User: What is the target, and where does the binder sit?

Target: MKISLKSISVGVALSTLSVAAMAADPIVGTWQTYEDNQPKAQVQISQTGSTFTGKIVAGNTEKAKSFVGKTVLTGVKAQGNGKYAGKAKDPRWGFGLGANISVSGSTLTLSVPVKGSQTWKKIK

Starting binder: SEEEEDALAEEEDVAISEEDLHGLLAFGQQHRKDFRDFRKTGKSTNPDMSDDELRDLFQELKVARKVAEKRGKTEVAAKFAEIINN

Folding the sequences together gives this model.
């Protein structure tokens, strides 16, 4: 679609979405992660259009600090009812694994089928 | 178990992109020694990866092979099988 996808609808839709998207999705914010019940890293989840991305913005250990700026959640999309699906990435590796996310209040549960689940707590 | 792998493969087939499937394959090929050592001993010989991480990744390789088969990617599935069995 060179003609209809590129030139006609995209600009108007993007402008409309920008105006309408003032309310923050519950998943948007900064989340504290844990390893062995100890604080590990802070992940900032932000929204661009209908997609959410999570990046490490702080580390509680020296190793975690070395990954500040790395993306750990990609392609995340809302499924409704506080549910989301996308990809979780370990910053050491070049691939993401399928992940399901549930947000309830200040609690985020991240579930990766082969690894199990972890719980993050909202900081701000 | 084979039944757990089939269930995980069905779930993963919805979630994993072709890009990530090939990235996982490249990761498995890059770390062939680590997976081979883990298969033989149940222990990691790589200081940057724990026993638990290798166990989980090894299971992901097995799941990814089944996803590749399900998608008709026979050559990709064979490459995963080489890592798993070699």
């Amino acid at each position: 679609m060179k003609i209809s996808l590129k030139s006609i609808s995209v600009g108007v839709a993007l402008s409309t979405l920008s105006v309408a998207a003032m309310a923050a999705d519950p998943i948007v914010g900064t989340w504290q992660t844990y390893e062995d019940n100890q604080p590990k890293a802070q992940v900032q989840i932000s929204q661009t259009g209908s997609t959410f991305t999570g990046k490490i913005v702080a580390g509680n250990t020296e190793k975690a600090k070395s990954f500040v700026g790395k993306t750990v959640l990609t392609g995340v999309k809302a499924q409704g009812n506080g549910k989301y699906a996308g990809k979780a990435k370990d910053p050491r590796w070049g691939f993401g694994l399928g992940a399901n996310i549930s947000v309830s209040g200040s609690t985020l549960t991240l579930s990766v089928p082969v690894k199990g689940s972890q719980t993050w707590k909202k900081i701000k | 178990s084979e039944e757990e792998e089939d269930a995980l493969a069905e779930e993963e087939d919805v979630a994993i992109s072709e890009e990530d499937l090939h990235g996982l394959l490249a990761f498995g090929q890059q770390h062939r020694k680590d997976f081979r050592d883990f298969r033989k001993t149940g222990k990691s010989t790589n200081p940057d990866m724990s026993d638990d991480e290798l166990r989980d990744l090894f299971q992901e390789l097995k799941v990814a092979r089944k996803v590749a088969e399900k998608r008709g990617k026979t050559e990709v599935a064979a490459k995963f099988a080489e890592i798993i069995n070699n």

Model: The target is a DUF2147 domain-containing protein from Pseudomonadota. The 86-residue minibinder covers a site made largely of loops, where the target's Trp93, Phe95, Leu97, Pro113 and Val114 offer nonpolar surface alongside its positively charged Lys87 and Arg92. All structures and binding outcomes here are computed, and none has been measured.

User: What is the net effect of changing the binder's Ala15 to Asp?

Model: A net loss in predicted binding. Ala15, in helix 1, lightly brushes the target's Lys87 and Gly98, and the variant cannot be placed reliably. This spot may lack room for a larger, charged group.

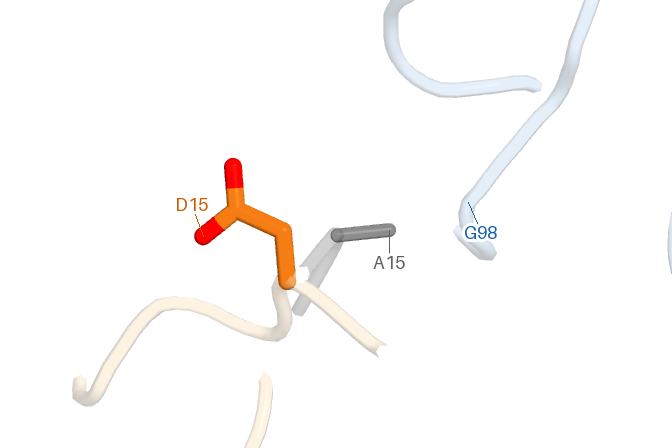
Ala15 to Asp is overlaid on the earlier pose near target Gly98, with the old side chain gray, the new one orange and the target blue. Dashes in these pictures mark polar contacts in a single prediction; the description keeps to bonds found in a majority of the models.

User: I need a binder at least as good as the start. Does Met49 to Tyr clear that bar?

Model: Yes, it is predicted to surpass it by far. In a binder loop, Met49 only grazes target Trp93, whereas Tyr49 rests against target Arg92, plausibly because aromatic rings pair well with arginine's flat, charged end. The binder's Asp48 also gains a backbone hydrogen bond to target Lys63. Tyr49 is kept.

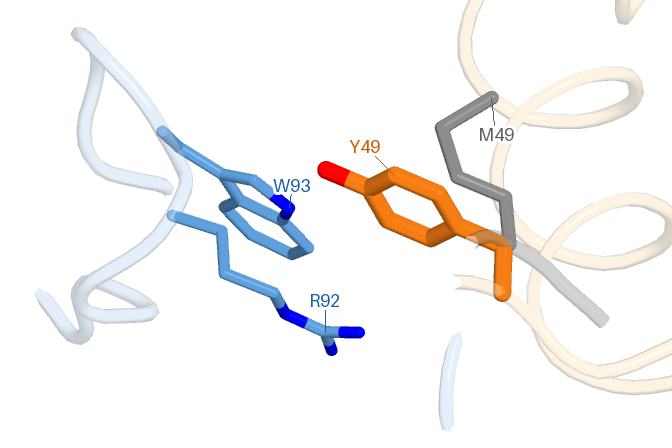
Met49 to Tyr is shown with target Arg92 and Trp93.

User: Do Asp20 to Lys and Glu53 to Asn together strengthen or weaken binding?

Model: They are predicted to weaken it greatly, leaving no dependable binding mode. Asp20 in helix 2 forms a salt bridge with target Lys87 and a hydrogen bond to the backbone of target Gly96, while Glu53 in helix 3 pairs with target Arg92. Losing either acid could be responsible.

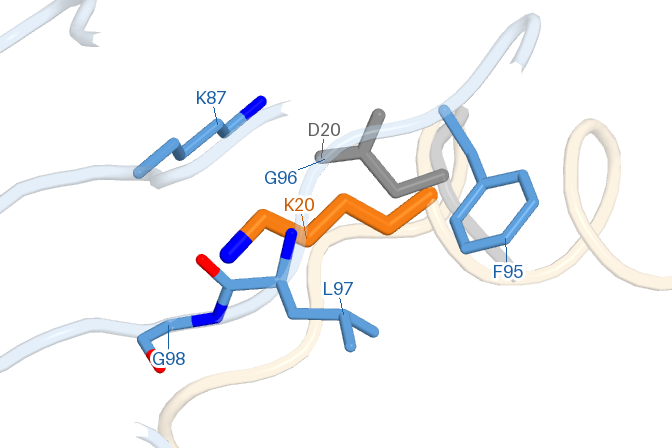
Asp20 to Lys is overlaid on the earlier pose near target Lys87 and Gly96.

User: Summarise the consequence of Leu24 to Val.

Model: Sharply reduced binding is predicted. Leu24 in helix 2 lies against target Phe95, and with valine the binder's placement becomes uncertain. Valine is shorter and less suited to helices, so it may fail to reach the ring.

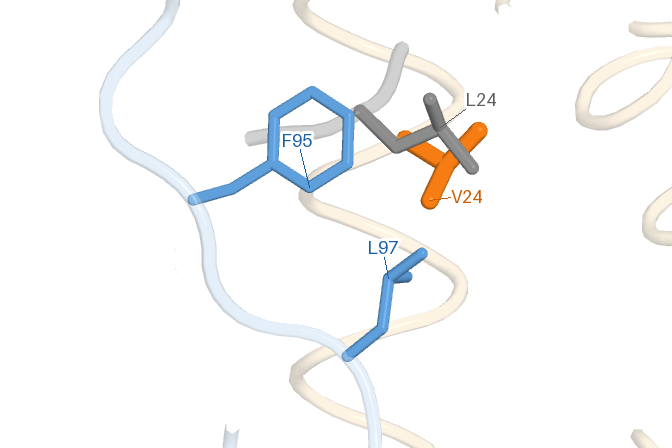
Leu24 to Val is shown with target Phe95 and Leu97.

User: Does Glu12 to Leu with Glu60 to Leu favour binding or disfavour it?

Model: The pair strongly favours predicted binding, and both are kept. In helix 1, Glu12 only skims the target's Leu97 and Pro113, while Leu12 settles against that proline. In helix 3, position 60 trades target Leu97 for Phe95 and retains Val114. Binder Ala15 now meets target Pro113 and Gly98, with a backbone-to-backbone hydrogen bond to the glycine, though binder Leu8 leaves the proline. Leucines probably suit this greasy patch better than acids, but their shares cannot be separated.

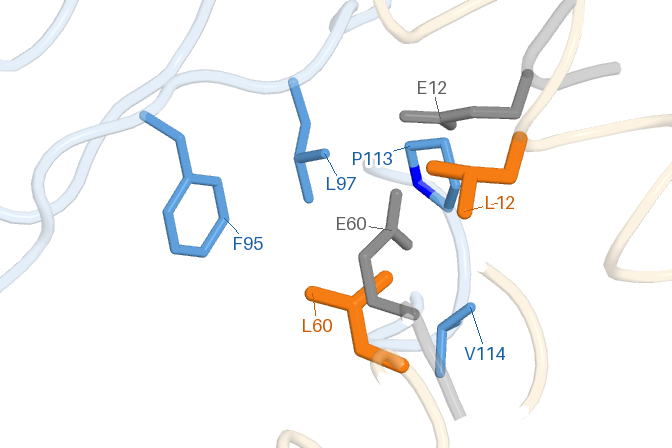
Glu60 to Leu and Glu12 to Leu are shown with target Phe95, Leu97, Pro113 and Val114.

User: What is the net effect of adding Gln30 to Arg and Asp52 to Lys?

Model: A net gain in predicted binding. Gln30 in helix 2 has no lasting contact, but Arg30 hydrogen-bonds to the backbone of target Trp93. In helix 3, Lys52 only brushes target Asp36, yet removes a negative charge from beside that acid. Binder Asp48 exchanges its backbone hydrogen bond to target Lys63 for close contact, and binder Glu53 meets target Glu35. Either change may help, and both carry forward.

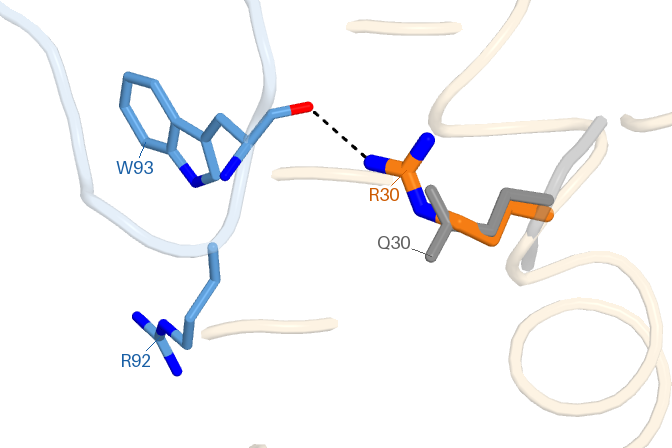
Gln30 to Arg is shown with target Arg92 and Trp93.

User: Does Phe27 to Ile with Glu53 to Arg at least match the best design so far?

Model: No, it is predicted to fall far short. Ile27 in helix 2 still touches the target's Trp93 and Phe95, but has no ring. Position 53 swaps salt bridges with the target's Lys40 and Arg92 for ones with its Glu35 and Asp36. Among other shifts, binder Ala15 loses its backbone hydrogen bond. New salt bridges evidently do not guarantee a gain.

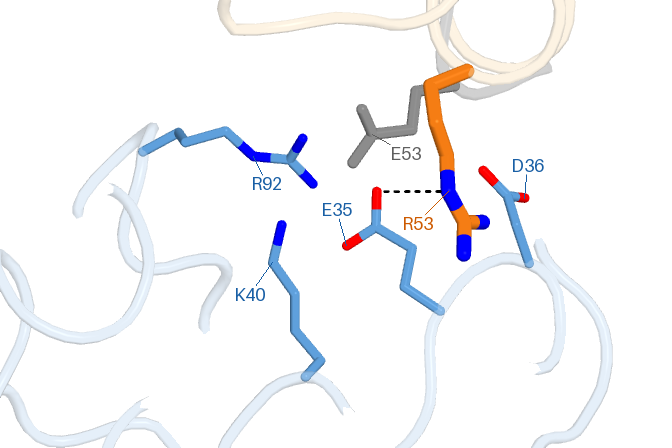
Glu53 to Arg is shown with target Glu35, Asp36, Lys40 and Arg92.

User: Is Leu12 to Phe expected to strengthen or weaken binding?

Model: It is expected to weaken it. The side chain moves from target Pro113 to Leu97, and binder Ile16 loses its contact with that leucine, suggesting that the ring displaces it. The binder's Asp48 and Glu53 also lose some contact.

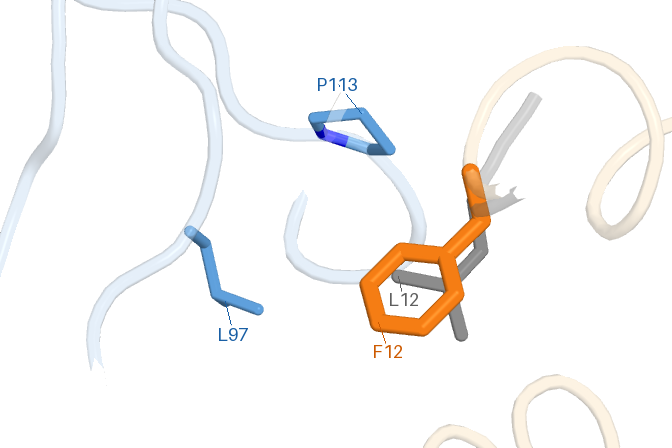
Leu12 to Phe is shown with target Leu97 and Pro113.

User: Sum up Asp20 to Leu combined with Asp48 to Gln.

Model: Predicted binding is greatly reduced, with no trustworthy placement. Leucine cannot reproduce Asp20's polar bonds to the target's Lys87 and Gly96, and glutamine lacks the charge for Asp48's salt bridge to target Lys63. Both losses may contribute.

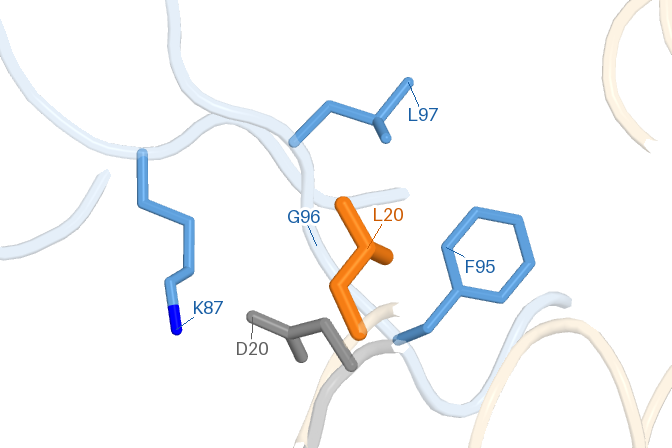
Asp20 to Leu is overlaid on the earlier pose near target Lys87 and Gly96.

User: Does Phe27 to Leu favour binding or disfavour it?

Model: It heavily disfavours computed binding. Leucine still meets the target's Trp93 and Phe95, but binder Asp20 lets go of target Gly96 and binder Ile16 leaves target Leu97. New contacts with the target's Lys63 and Val114 do not compensate. Together with the isoleucine step, this suggests that the two target rings prefer an aromatic partner.

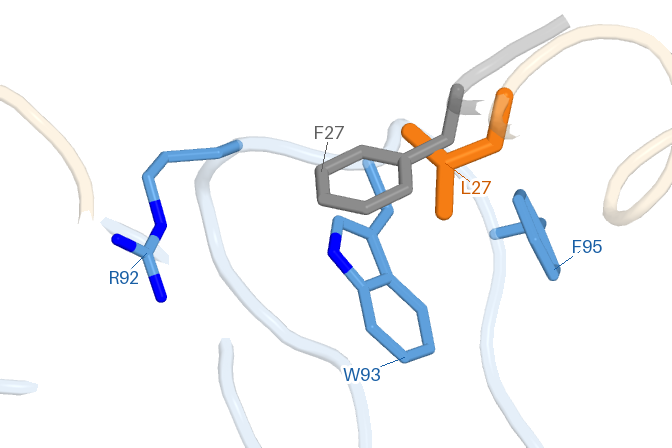
Phe27 to Leu is shown with target Arg92, Trp93 and Phe95.

User: What is the net effect of Asp48 to Pro with Lys52 to Arg?

Model: A net loss in modelled binding. Pro48 keeps the backbone hydrogen bond to target Arg92 but gives up the salt bridge and close contact with target Lys63. Arg52 forms salt bridges with the target's Glu35 and Asp36, where lysine made only slight contact. The lost pairing or a stiffer loop may outweigh these.

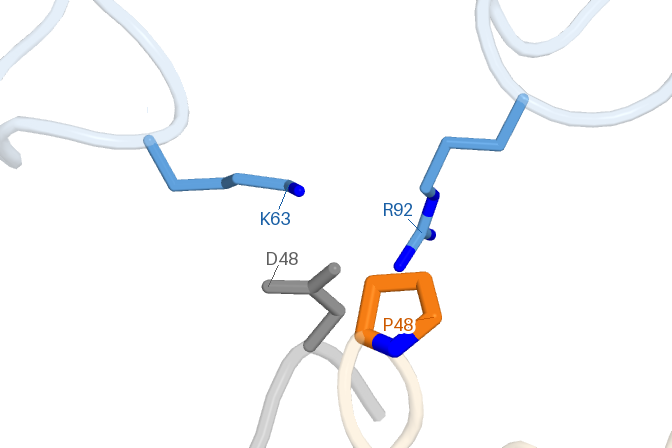
Asp48 to Pro is shown with target Lys63 and Arg92.

User: Does Leu12 to Phe with Tyr49 to Phe clear the bar set by the best design so far?

Model: No, its predicted binding falls far below. Phe12 again shifts from target Pro113 to Leu97, and Phe49 stays against target Arg92, while the binder's Leu8, Asp48 and Glu53 lose contacts. The drop exceeds that for Phe12 alone, hinting that the tyrosine hydroxyl matters, though the contacts at position 49 do not show why.

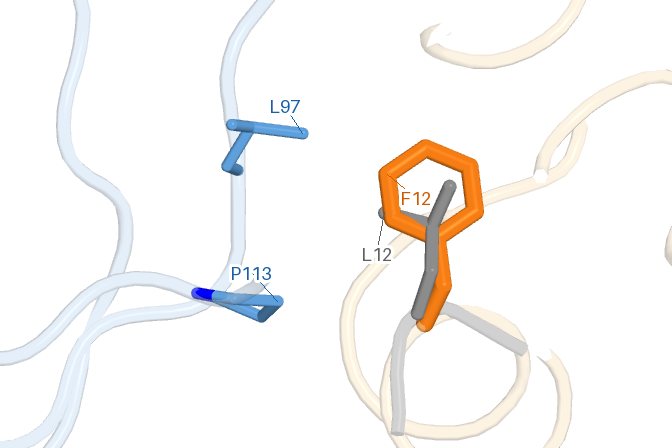
Leu12 to Phe is shown beside target Leu97 and Pro113.

User: Do Glu11 to Ile and Leu24 to Tyr strengthen or weaken binding?

Model: Together they are predicted to weaken it severely. Position 11 in helix 1 still touches target Pro113, and position 24 still touches target Phe95, but the binder's Leu12, Asp48 and Glu53 lose contacts. The bulkier tyrosine may shift the binder, although this step does not isolate it.

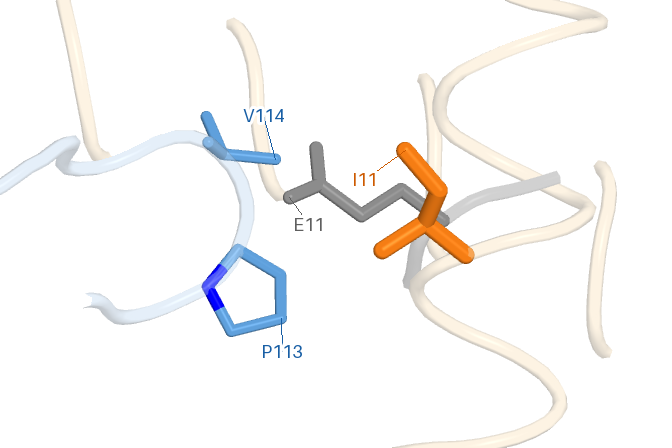
Glu11 to Ile is shown with target Pro113 and Val114.

User: Summarise the consequence of Gln59 to Met.

Model: Predicted binding is essentially unaltered. Either side chain reaches from helix 3 to target Val114, so extra hydrophobicity seems to add little here. Gln59 stays.

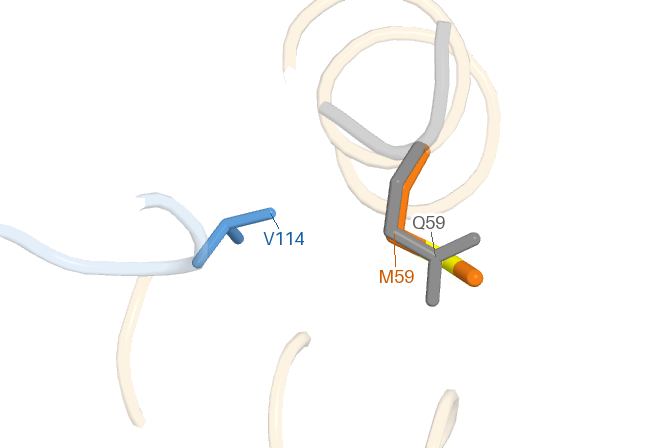
Gln59 to Met is shown with target Val114.

User: Does Leu24 to Trp favour binding or disfavour it?

Model: It strongly disfavours predicted binding. Tryptophan keeps the contact with target Phe95, but the binder's Ile16, Asp48 and Glu53 lose close contact with the target's Leu97, Lys63 and Glu35, respectively. Since smaller and larger replacements both fare badly, position 24 appears to need leucine's size and shape.

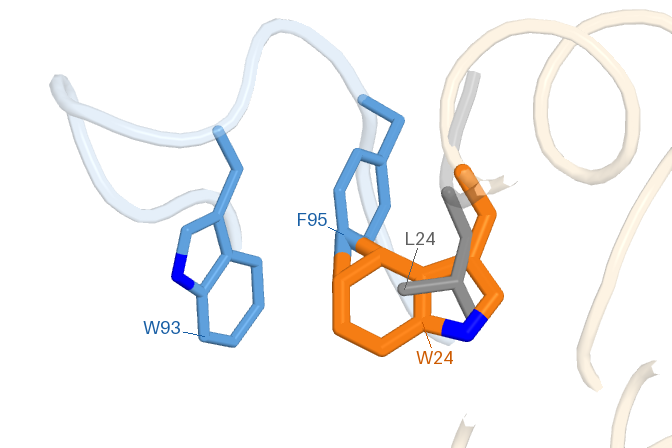
Leu24 to Trp is shown with target Trp93 and Phe95.

User: What is the net effect of Lys52 to Asn with Leu57 to Phe?

Model: A net loss is predicted. Asn52 turns a glancing contact with target Asp36 into a hydrogen bond, and Phe57 in helix 3 retains leucine's contact with target Trp93 while adding target Lys115. These contacts do not explain the decline.

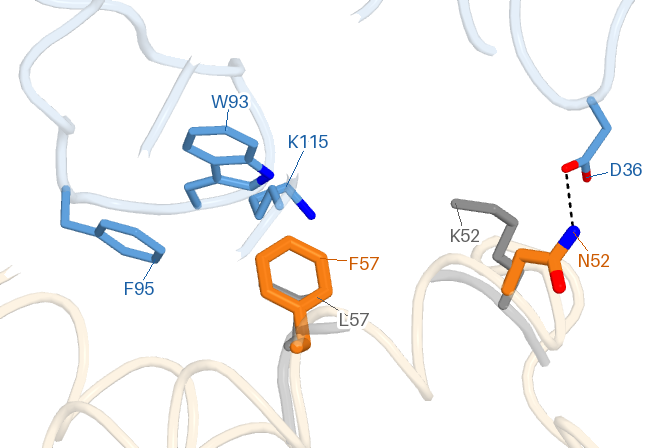
Leu57 to Phe and Lys52 to Asn are shown with target Asp36, Trp93, Phe95 and Lys115.

User: Is Asp56 to Pro at least as good as the best design so far?

Model: Yes, it roughly matches it in predicted binding. Asp56 in helix 3 skims the target's Val114 and Lys115, while proline sits against that lysine. Binder Lys52 gains a salt bridge to target Asp36 as binder Glu53 loosens from target Glu35, perhaps an even trade. Asp56 is retained.

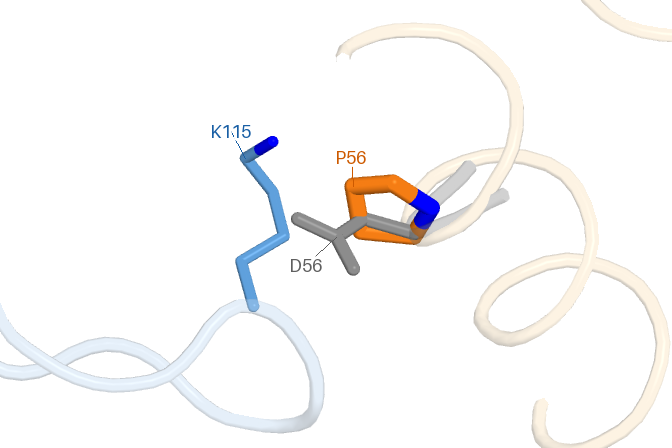
Asp56 to Pro is shown with target Lys115.

User: Does Pro47 to Glu strengthen or weaken binding?

Model: Neither; predicted binding stays about the same. This loop position makes no persistent target contact with either side chain, and Pro47 remains.

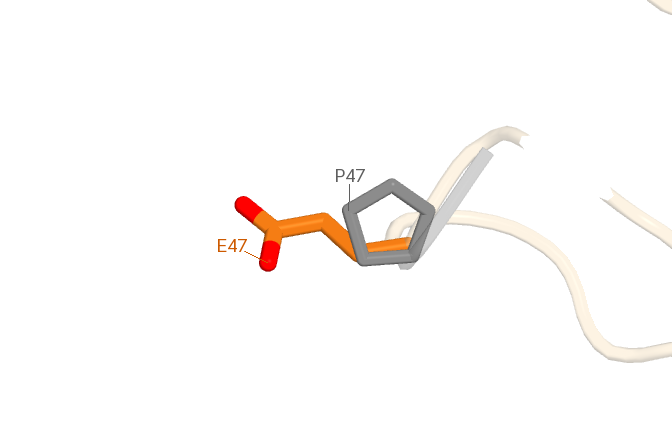
Pro47 to Glu is shown with no target residue close enough to draw.

User: Which design is best overall?

Model: The one combining Glu12 to Leu, Gln30 to Arg, Met49 to Tyr, Asp52 to Lys and Glu60 to Leu. It is predicted to bind far better than the start, with a confidently modelled interface.

Its sequence: SEEEEDALAEELDVAISEEDLHGLLAFGQRHRKDFRDFRKTGKSTNPDYSDKELRDLFQLLKVARKVAEKRGKTEVAAKFAEIINN

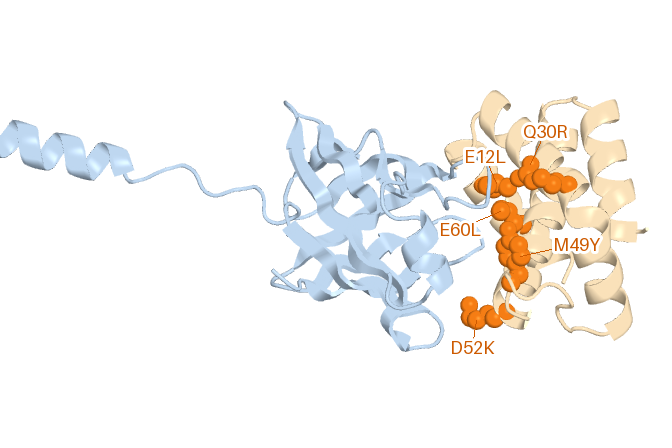
The final complex shows the target in pale blue and the binder in pale orange, with side chains that differ from the start as orange spheres.

User: What does this target want from a binder?

Model: The predictions favour a closely fitted nonpolar centre: binder Leu24 against target Phe95, and an aromatic Phe27 against the target's Trp93 and Phe95. Binder Leu57 also covers that tryptophan, while leucines at 12 and 60, favoured as a pair, meet the target's Pro113, Phe95 and Val114. A small Ala15 seems to let the binder's backbone approach target Gly98.

Around that centre, they favour binder Tyr49 against target Arg92. Combined changes also support acids at binder positions 20, 48 and 53, facing the target's Lys87, Lys63 and Arg92, respectively, and the binder's Arg30 and Lys52 near the target's Trp93 backbone and Asp36.

They argue against resizing the binder's Leu24, removing the ring at 27, or placing phenylalanine at 12 or aspartate at 15, and, less directly, against giving up those three acids.